The target is bacterial elongation factor Ts.

Target sequence: MPVSPAAVKELRELTGAGILDCKNALEQANGDLQNAKDILRKRGLAVAAKRAERATAEGLIHSYLHHDGRLGALVEINCESDFVSRTEDFRQLAQDIALHVAATNPRYVSQDEIPDGAEGAPEELCLLLQPFVRDESVTIQDMTNEVIRKTGENVRVRRFARFELGR

Starting nanobody, numbered sequentially along the chain: EVQLVESGGGLVKPGGSLRLSCAASGFYLDYFSMAWFRQAPGKEREFVSKIEWDGSTEYADSVKGRFTISRDNAKNSLYLQMNSLRAEDTAVYYCARLYRKQGGLQIIWGQGTLVTVSS

Co-folded model of the target and the binder:
């Protein structure tokens, strides 16, 4: 059953999913918008779980420099394909994470990286557990998972470096 | 090494004005929610005013219209302009950095500055 471009646009505006995923979900739902949303939601959860096992060899290194030149960060964000690395969603994620690292000075990417005996709560030490400084309703992990859902690829924050002048 | 240092407290008569300053070091205050709290002798610390990273502000009902929070990002400083002061405004005023985490709120406090409103 062919789906109208208007229905695809509406589903995309409601969900943020890619055009092809929206088209396929509407086809599977026989044009029913709510069923298409449910299809995308269920697949997004399953895709995120499956995607976490995939290797990520592509990505970006992105920088942030505070306007006074005294604080900066670099982050490496990985994905599976060169195509995803060039998307606005992926680039925006990398930019936001670089800004966040500069602002909050995390020590580790994930809880798994914390050495035995390290002082401090995981929520203070780990980037992925921190609420984003520009929207504290979501963590960095939540933002990463949303890009995984939108792109259909595994996305991971690999590492970062932060420099503060005189430190 | 994150520090907040308040200044500008003192003795003032009812109806008078004071401006409190808070100098931040070890972080850039414009990325965070910044707030003023106060604590009268024998009472719990209470919220006075907050300014968000985007510049939006919030005030306790008891100070609305009399107090104004502001910041100067170039000086990395937070301010509280207090007008029409009353005896019940007497307290130690604390500058604070707020950062909401899953399950809680992280607060970093300054040392406080005493404001006394007395005839």
């Amino acid at each position: 059953m062919p789906v109208s471009p208007a229905a695809v646009k509406e589903l995309r505006e409601l969900t943020g999913a890619g055009i092809l995923d929206c088209k396929n979900a509407l086809e599977q739902a026989n044009g029913d918008l709510q069923n298409a949303k449910d299809i995308l939601r269920k697949r997004g959860l399953a895709v995120a779980a499956k995607r976490a096992e995939r290797a990520t060899a592509e990505g970006l290194i992105h920088s942030y420099l505070h306007h006074d030149g005294r604080l900066g960060a670099l982050v490496e964000i990985n994905c599976e394909s060169d195509f995803v690395s060039r998307t606005e969603d992926f680039r925006q994620l990398a930019q936001d994470i670089a800004l966040h690292v500069a602002a909050t000075n995390p020590r580790y990417v994930s809880q798994d990286e914390i050495p035995d005996g390290a002082e401090g709560a995981p929520e203070e030490l780990c980037l992925l557990l921190q609420p984003f400084v520009r929207d504290e309703s979501v963590t960095i992990q939540d933002m990463t998972n949303e890009v995984i859902r939108k792109t259909g690829e595994n996305v991971r924050v690999r590492r970062f470096a932060r420099f503060e002048l005189g430190r | 090494e994150v520090q907040l240092v308040e200044s500008g407290g003192g003795l003032v008569k009812p109806g008078g004005s004071l401006r409190l300053s808070c100098a931040a070091s070890g972080f850039y205050l414009d990325y965070f929610s910044m707030a003023w709290f106060r604590q009268a002798p024998g009472k719990e610390r209470e919220f006075v005013s907050k300014i968000e990273w985007d510049g939006s502000t919030e005030y306790a009902d008891s100070v609305k219209g009399r107090f104004t929070i502001s910041r100067d990002n170039a000086k990395n400083s937070l301010y509280l302009q207090m007008n029409s002061l009353r005896a019940e405004d007497t307290a130690v005023y604390y500058c604070a950095r707020l950062y909401r985490k899953q399950g809680g709120l992280q607060i970093i406090w300054g040392q406080g500055t005493l404001v006394t409103v007395s005839s």

All structures and changes in binding described here are predictions, not measurements.

What does p.Tyr28Arg do in the nanobody's CDR1 loop? Predicted binding is reduced, so the starting design remains the template, the best design so far. Tyr28 rests against the target's His66, Asp68 and Leu71 and hydrogen-bonds to Asp68. Arginine might seem a natural partner for that aspartate, but the variant cannot be placed reliably, and the loss of the ring's packing is only a plausible explanation.

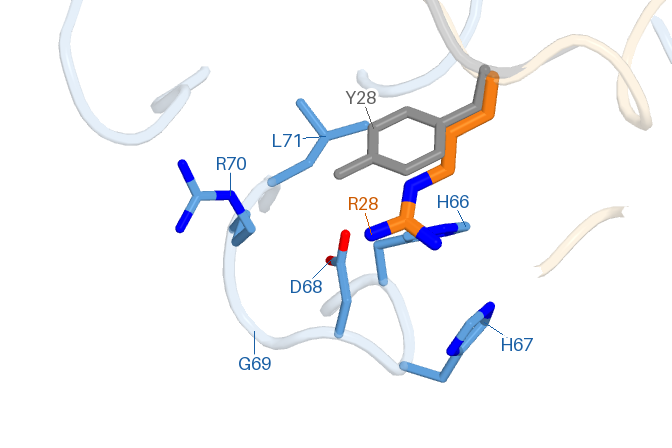
The p.Tyr28Arg variant laid onto the earlier pose, with the old side chain gray, the new one orange and target residues, including His66, Asp68 and Leu71, blue. The close-ups each come from a single predicted structure, whose polar contacts are dashed; the discussion ignores those that don't recur across predictions.

How does p.Gly103Ser fare in CDR3? It greatly improves predicted binding and becomes the template. Glycine has no lasting contact with the target, whereas the serine hydroxyl can donate a hydrogen bond, here to the target's Glu123. The binder's Phe32 also gains contact with target Val133, suggesting that a small polar anchor helps seat the wider interface.

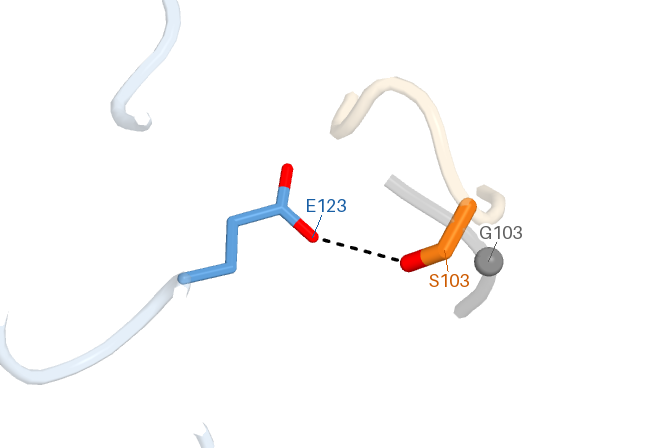
The p.Gly103Ser substitution beside target Glu123.

Can a different ring serve in CDR3, as in p.Tyr99His? Predicted binding is sharply reduced. Tyr99 hydrogen-bonds to the backbone of target Pro131 and lies against both Pro131 and Glu136. Histidine is shorter and more polar and probably cannot reproduce that arrangement, although its modelled position is too uncertain to tell.

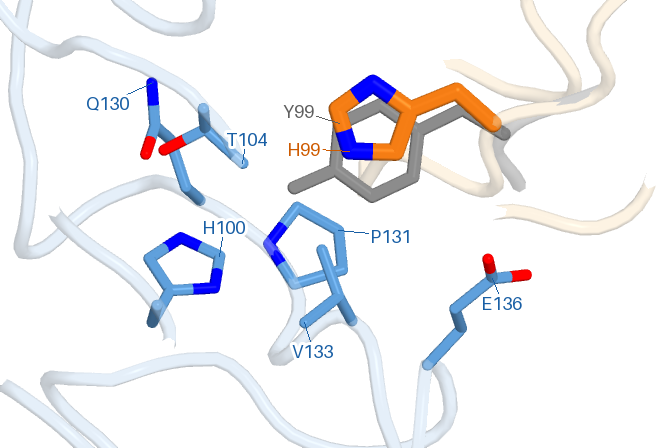
The p.Tyr99His variant overlaid on the earlier pose, near target Pro131, Val133 and Glu136.

What about removing the neighbouring charge with p.Arg100Ser? Predicted binding is essentially unchanged, and the template keeps arginine. Both residues touch target Glu136 and hydrogen-bond to it through their backbone. Serine adds a side-chain bond to that glutamate, and the binder's Ser103 gains a backbone bond to target Glu123, without a net benefit. The positive charge appears dispensable.

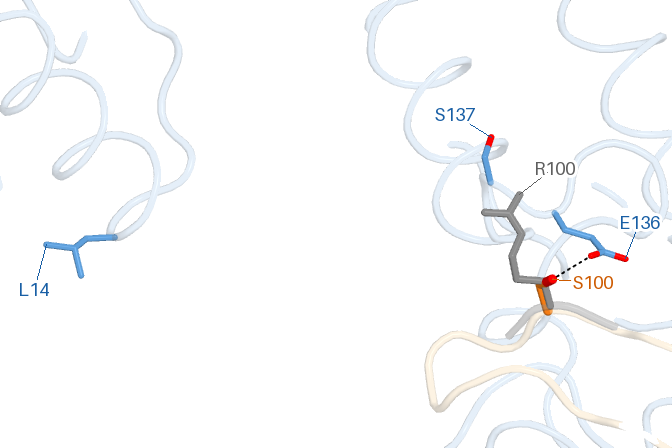
The p.Arg100Ser substitution with target Leu14, Glu136 and Ser137.

How does a small hydroxyl-bearing residue do in CDR1, with p.Tyr28Thr? The result is a large reduction in predicted binding. The template's tyrosine touches target His66 and Leu71 and bonds to Asp68, while the variant has no dependable pose. With arginine also falling short, the likely need is for a broad aromatic surface against this part of the target.

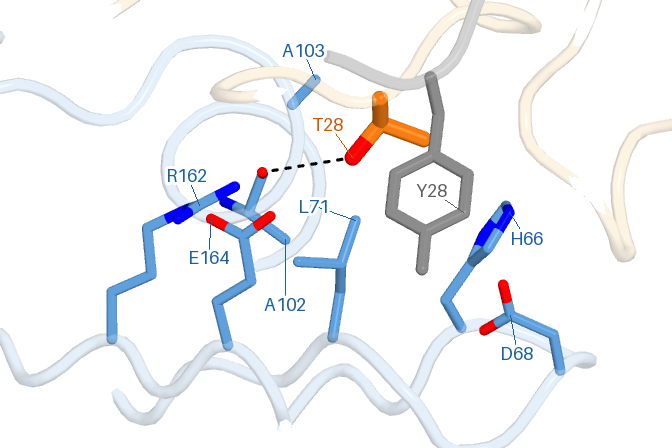
The p.Tyr28Thr substitution among target residues including His66, Asp68 and Leu71.

What happens when p.Lys101Gly removes a CDR3 side chain? Predicted binding is strongly reduced. Lysine leans on Glu123 in a target helix, but glycine only grazes target Pro131, and the binder's Phe32 loses its contact with target Val133. Lost packing and a more flexible loop could both contribute.

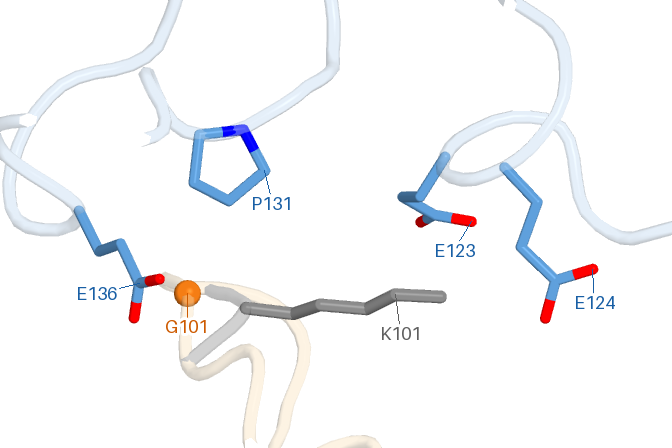
The p.Lys101Gly substitution with target Glu123, Glu124, Pro131 and Glu136.

Does the next position suit an aromatic residue, as in p.Gln102Tyr? This substitution reduces predicted binding. Gln102 makes a backbone hydrogen bond to target Glu123 and sits against Thr139. Tyrosine keeps neither interaction and merely brushes the target's Glu123 and Pro131, perhaps because its rigid ring cannot settle where the flexible glutamine does.

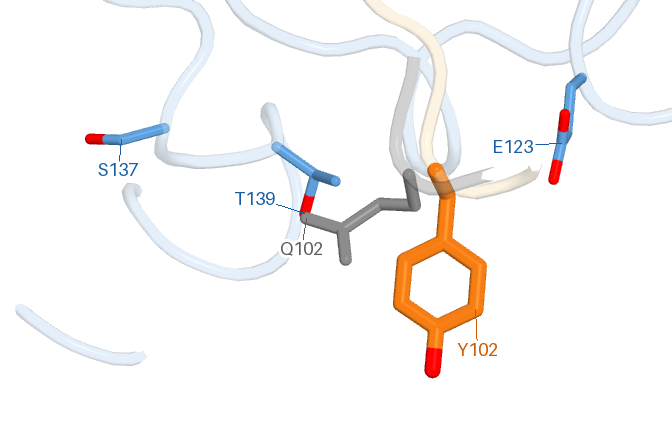
The p.Gln102Tyr substitution near target Glu123, Ser137 and Thr139.

And what does the same ring do in p.Arg100Tyr? Here predicted binding is greatly reduced. Arginine provides packing and a backbone bond to target Glu136, whereas the tyrosine variant yields no trustworthy arrangement. Since serine is tolerated, the bulky ring is a likelier cause than the missing charge.

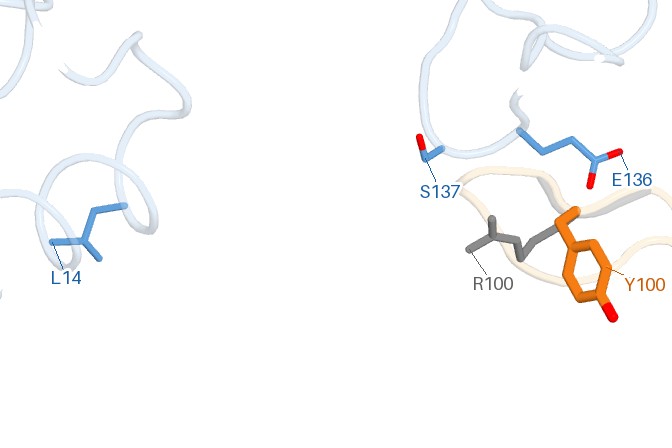
The p.Arg100Tyr substitution alongside target Leu14, Glu136 and Ser137.

What is the effect of p.Asp30Ser in CDR1? Predicted binding is reduced by a wide margin, so aspartate stays. Asp30 only skims the target's His66 and His67, and serine makes no persistent contact. Such light contacts do not explain so large an effect, though a carboxylate may be electrostatically useful near histidines.

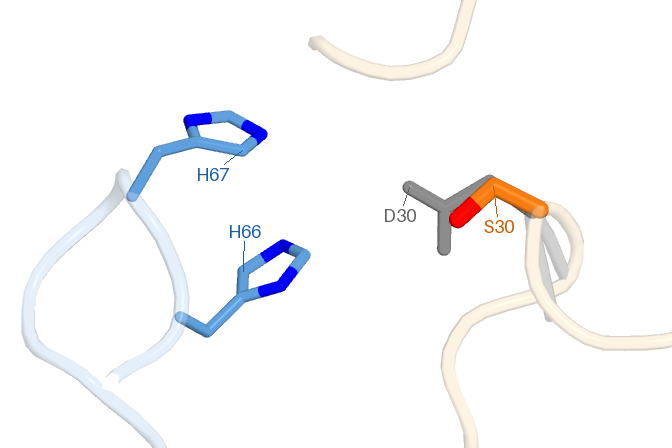
The p.Asp30Ser substitution beside target His66 and His67.

What comes of trading charge for hydrocarbon with p.Lys101Leu? Predicted binding is improved, and this variant is the new template. Leucine lies against target Glu123, as lysine does. Elsewhere, the binder's Phe32 gains contact with target Ala103, and its Ser103 adds a backbone bond to Glu123. Despite the acidic neighbour, position 101 seems to need packing more than charge, and the less flexible leucine may hold the loop more steadily.

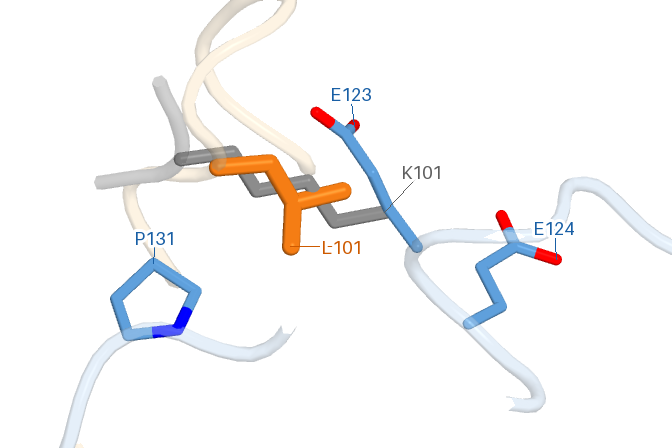
The p.Lys101Leu substitution with target Glu123, Glu124 and Pro131.

What if p.Tyr31Phe takes a hydroxyl out of CDR1? This improves predicted binding, and Phe31 joins the template. Tyrosine hydrogen-bonds to the target's Tyr64 and His66 and touches those residues along with Leu99 and Ala103. Phenylalanine gives up the bonds, keeps the packing and also reaches target Leu71 and Ala102. This largely hydrophobic pocket probably suits a ring with no polar tip to bury.

The neighbours adjust as well. The binder's Asp30 now hydrogen-bonds to target His66 and His67, while its Tyr28 loses both its bond and its packing with target Asp68.

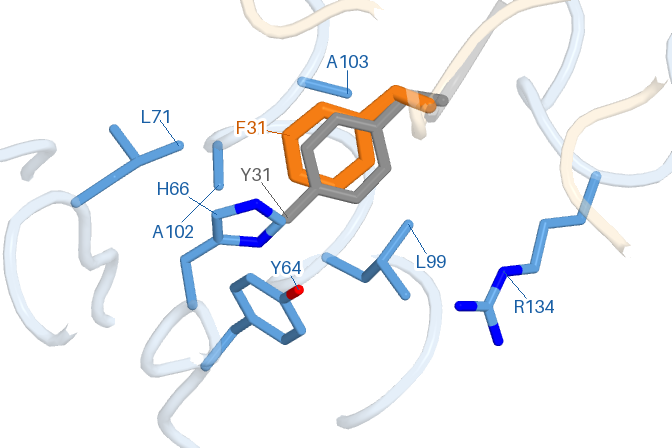
The p.Tyr31Phe substitution amid target residues including Tyr64, His66, Leu71, Leu99, Ala102 and Ala103.

How does leucine's isomer compare, in p.Leu101Ile? Predicted binding is reduced. Isoleucine touches target Pro131 instead of Glu123. The binder also loses Gln102's backbone bond to Glu123 and Phe31's contact with target Ala102. Because the isomers are equal in size, branching next to the backbone may be what shifts the loop.

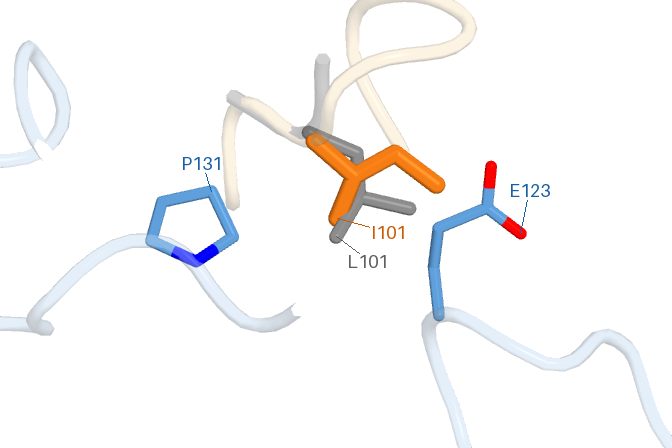
The p.Leu101Ile substitution near target Glu123 and Pro131.

Can an aliphatic side chain replace a CDR1 ring, as in p.Phe32Ile? A steep reduction in predicted binding follows. Phe32 spans the target's Ala103 and Val133, while isoleucine scarcely reaches Val133. The binder's Phe31 also parts from target Ala102, its Tyr99 from target Glu136, and its Gln102 loses the backbone bond to target Glu123. The ring apparently supports the fit of both CDR1 and CDR3.

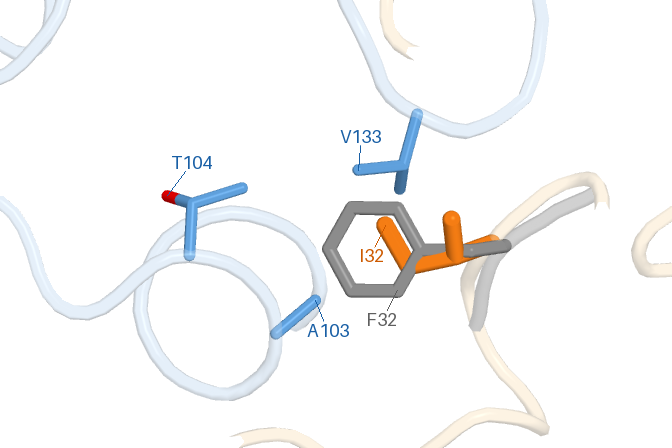
The p.Phe32Ile substitution with target Ala103, Thr104 and Val133.

What does swapping basic residues through p.Arg100Lys do? It leaves predicted binding about the same, and arginine is retained. Lysine reproduces both the backbone bond and the packing with target Glu136. This fits the serine result, since a bond made by the main chain can survive quite different side chains.

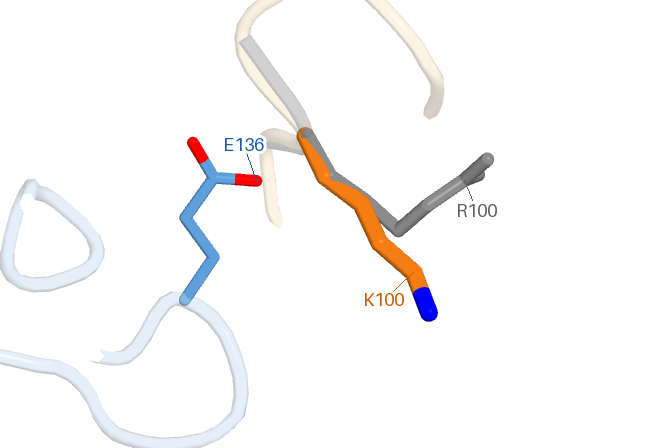
The p.Arg100Lys substitution beside target Glu136.

How is an extra methyl group received in p.Ser103Thr? Predicted binding is effectively unchanged, so the template keeps serine. Serine bonds to target Glu123 through both backbone and side chain. Threonine retains the side-chain bond and exchanges the backbone bond for packing, which suggests that the shared hydroxyl is the useful feature.

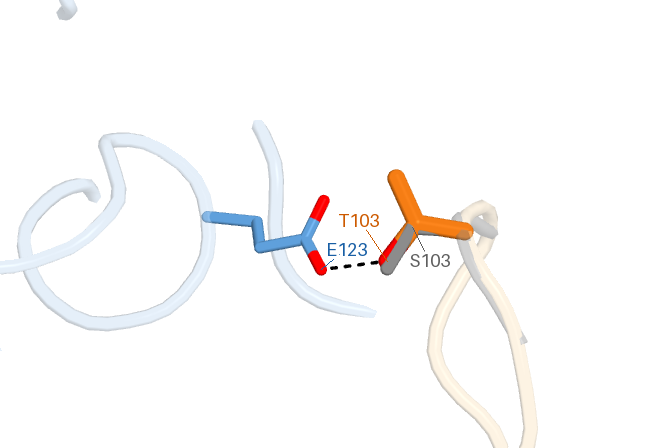
The p.Ser103Thr substitution next to target Glu123.

What does a purely hydrophobic residue bring in p.Tyr99Ile? Predicted binding is heavily reduced. Isoleucine still touches target Glu136 but loses tyrosine's hydrogen bond and packing with Pro131. Although the binder's Leu101 now meets Pro131, its Phe31 loses contact with target Ala102, its Arg100 stops packing against Glu136, and its Gln102 gives up the backbone bond to target Glu123. Taken with the histidine variant, this points to a need for tyrosine's combination of ring, reach and hydroxyl.

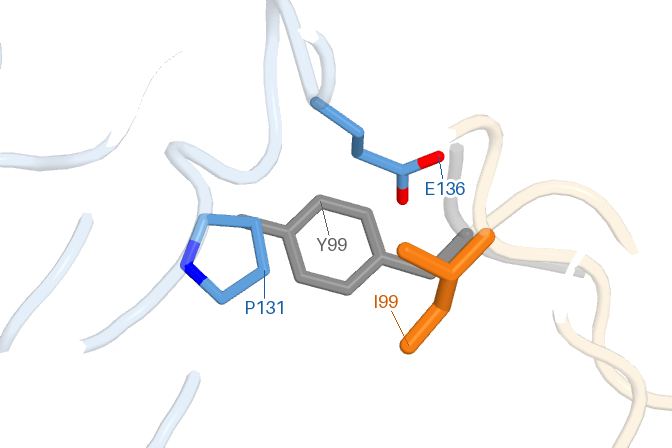
The p.Tyr99Ile substitution near target Pro131 and Glu136, with the old binder laid onto the new pose.

How does a much larger side chain fare in p.Leu101Trp? Predicted binding stays roughly level, and leucine remains. Tryptophan extends the contact from target Glu123 to Ala121 and Glu124. Meanwhile, the binder loses Arg100's packing against target Glu136 and Gln102's backbone bond to Glu123, so gains and losses may cancel.

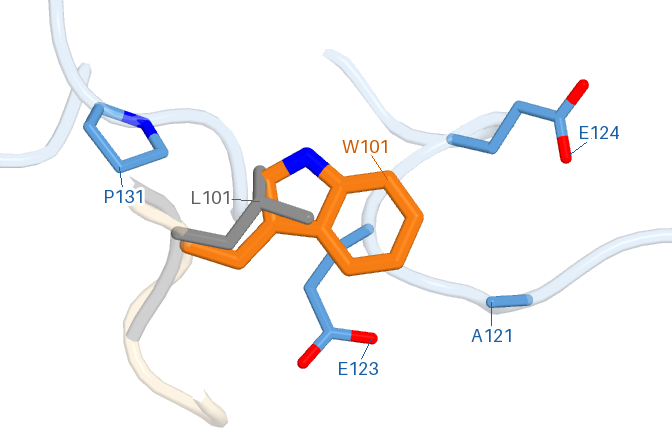
The p.Leu101Trp substitution with target Ala121, Glu123, Glu124 and Pro131.

The best design overall carries p.Tyr31Phe, p.Lys101Leu and p.Gly103Ser, and its predicted binding is greatly improved over the start, with a confidently modelled interface.

Final sequence: EVQLVESGGGLVKPGGSLRLSCAASGFYLDFFSMAWFRQAPGKEREFVSKIEWDGSTEYADSVKGRFTISRDNAKNSLYLQMNSLRAEDTAVYYCARLYRLQSGLQIIWGQGTLVTVSS

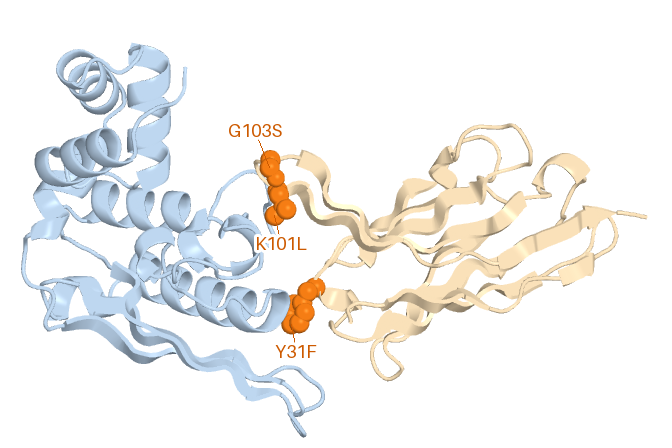
The whole final complex, with the target pale blue, the binder pale orange and the side chains that differ from the start as orange spheres.

For this target, the predictions favor an aromatic CDR1. Phe31 fills the target pocket lined by Tyr64, His66, Leu71, Leu99, Ala102 and Ala103, where a plain ring does better than tyrosine. Beside it, the binder's Tyr28 covers target His66 and Leu71, its Phe32 bridges target Ala103 and Val133, and its Asp30 offers a carboxylate to target His66 and His67. In CDR2, Trp53 rests against target Arg134, though no variant tests its importance.

In CDR3, the predictions favor tyrosine at 99 to reach the backbone of target Pro131. Position 100 bonds to target Glu136 through its main chain and accepts arginine, lysine or serine. Around target Glu123, the preferred binder residues are leucine or tryptophan at 101, glutamine at 102, and a small hydroxyl-bearing residue, serine or threonine, at 103.

The substitutions to avoid, on these predictions, are those that remove the binder's rings at 28 or 32, shorten Tyr99, replace Asp30 with serine, put tyrosine at 100 or 102, or place glycine or isoleucine at 101. Added hydrogen bonds or surface do not always improve predicted binding, and the favored side chains are those that fit locally while keeping both loops seated.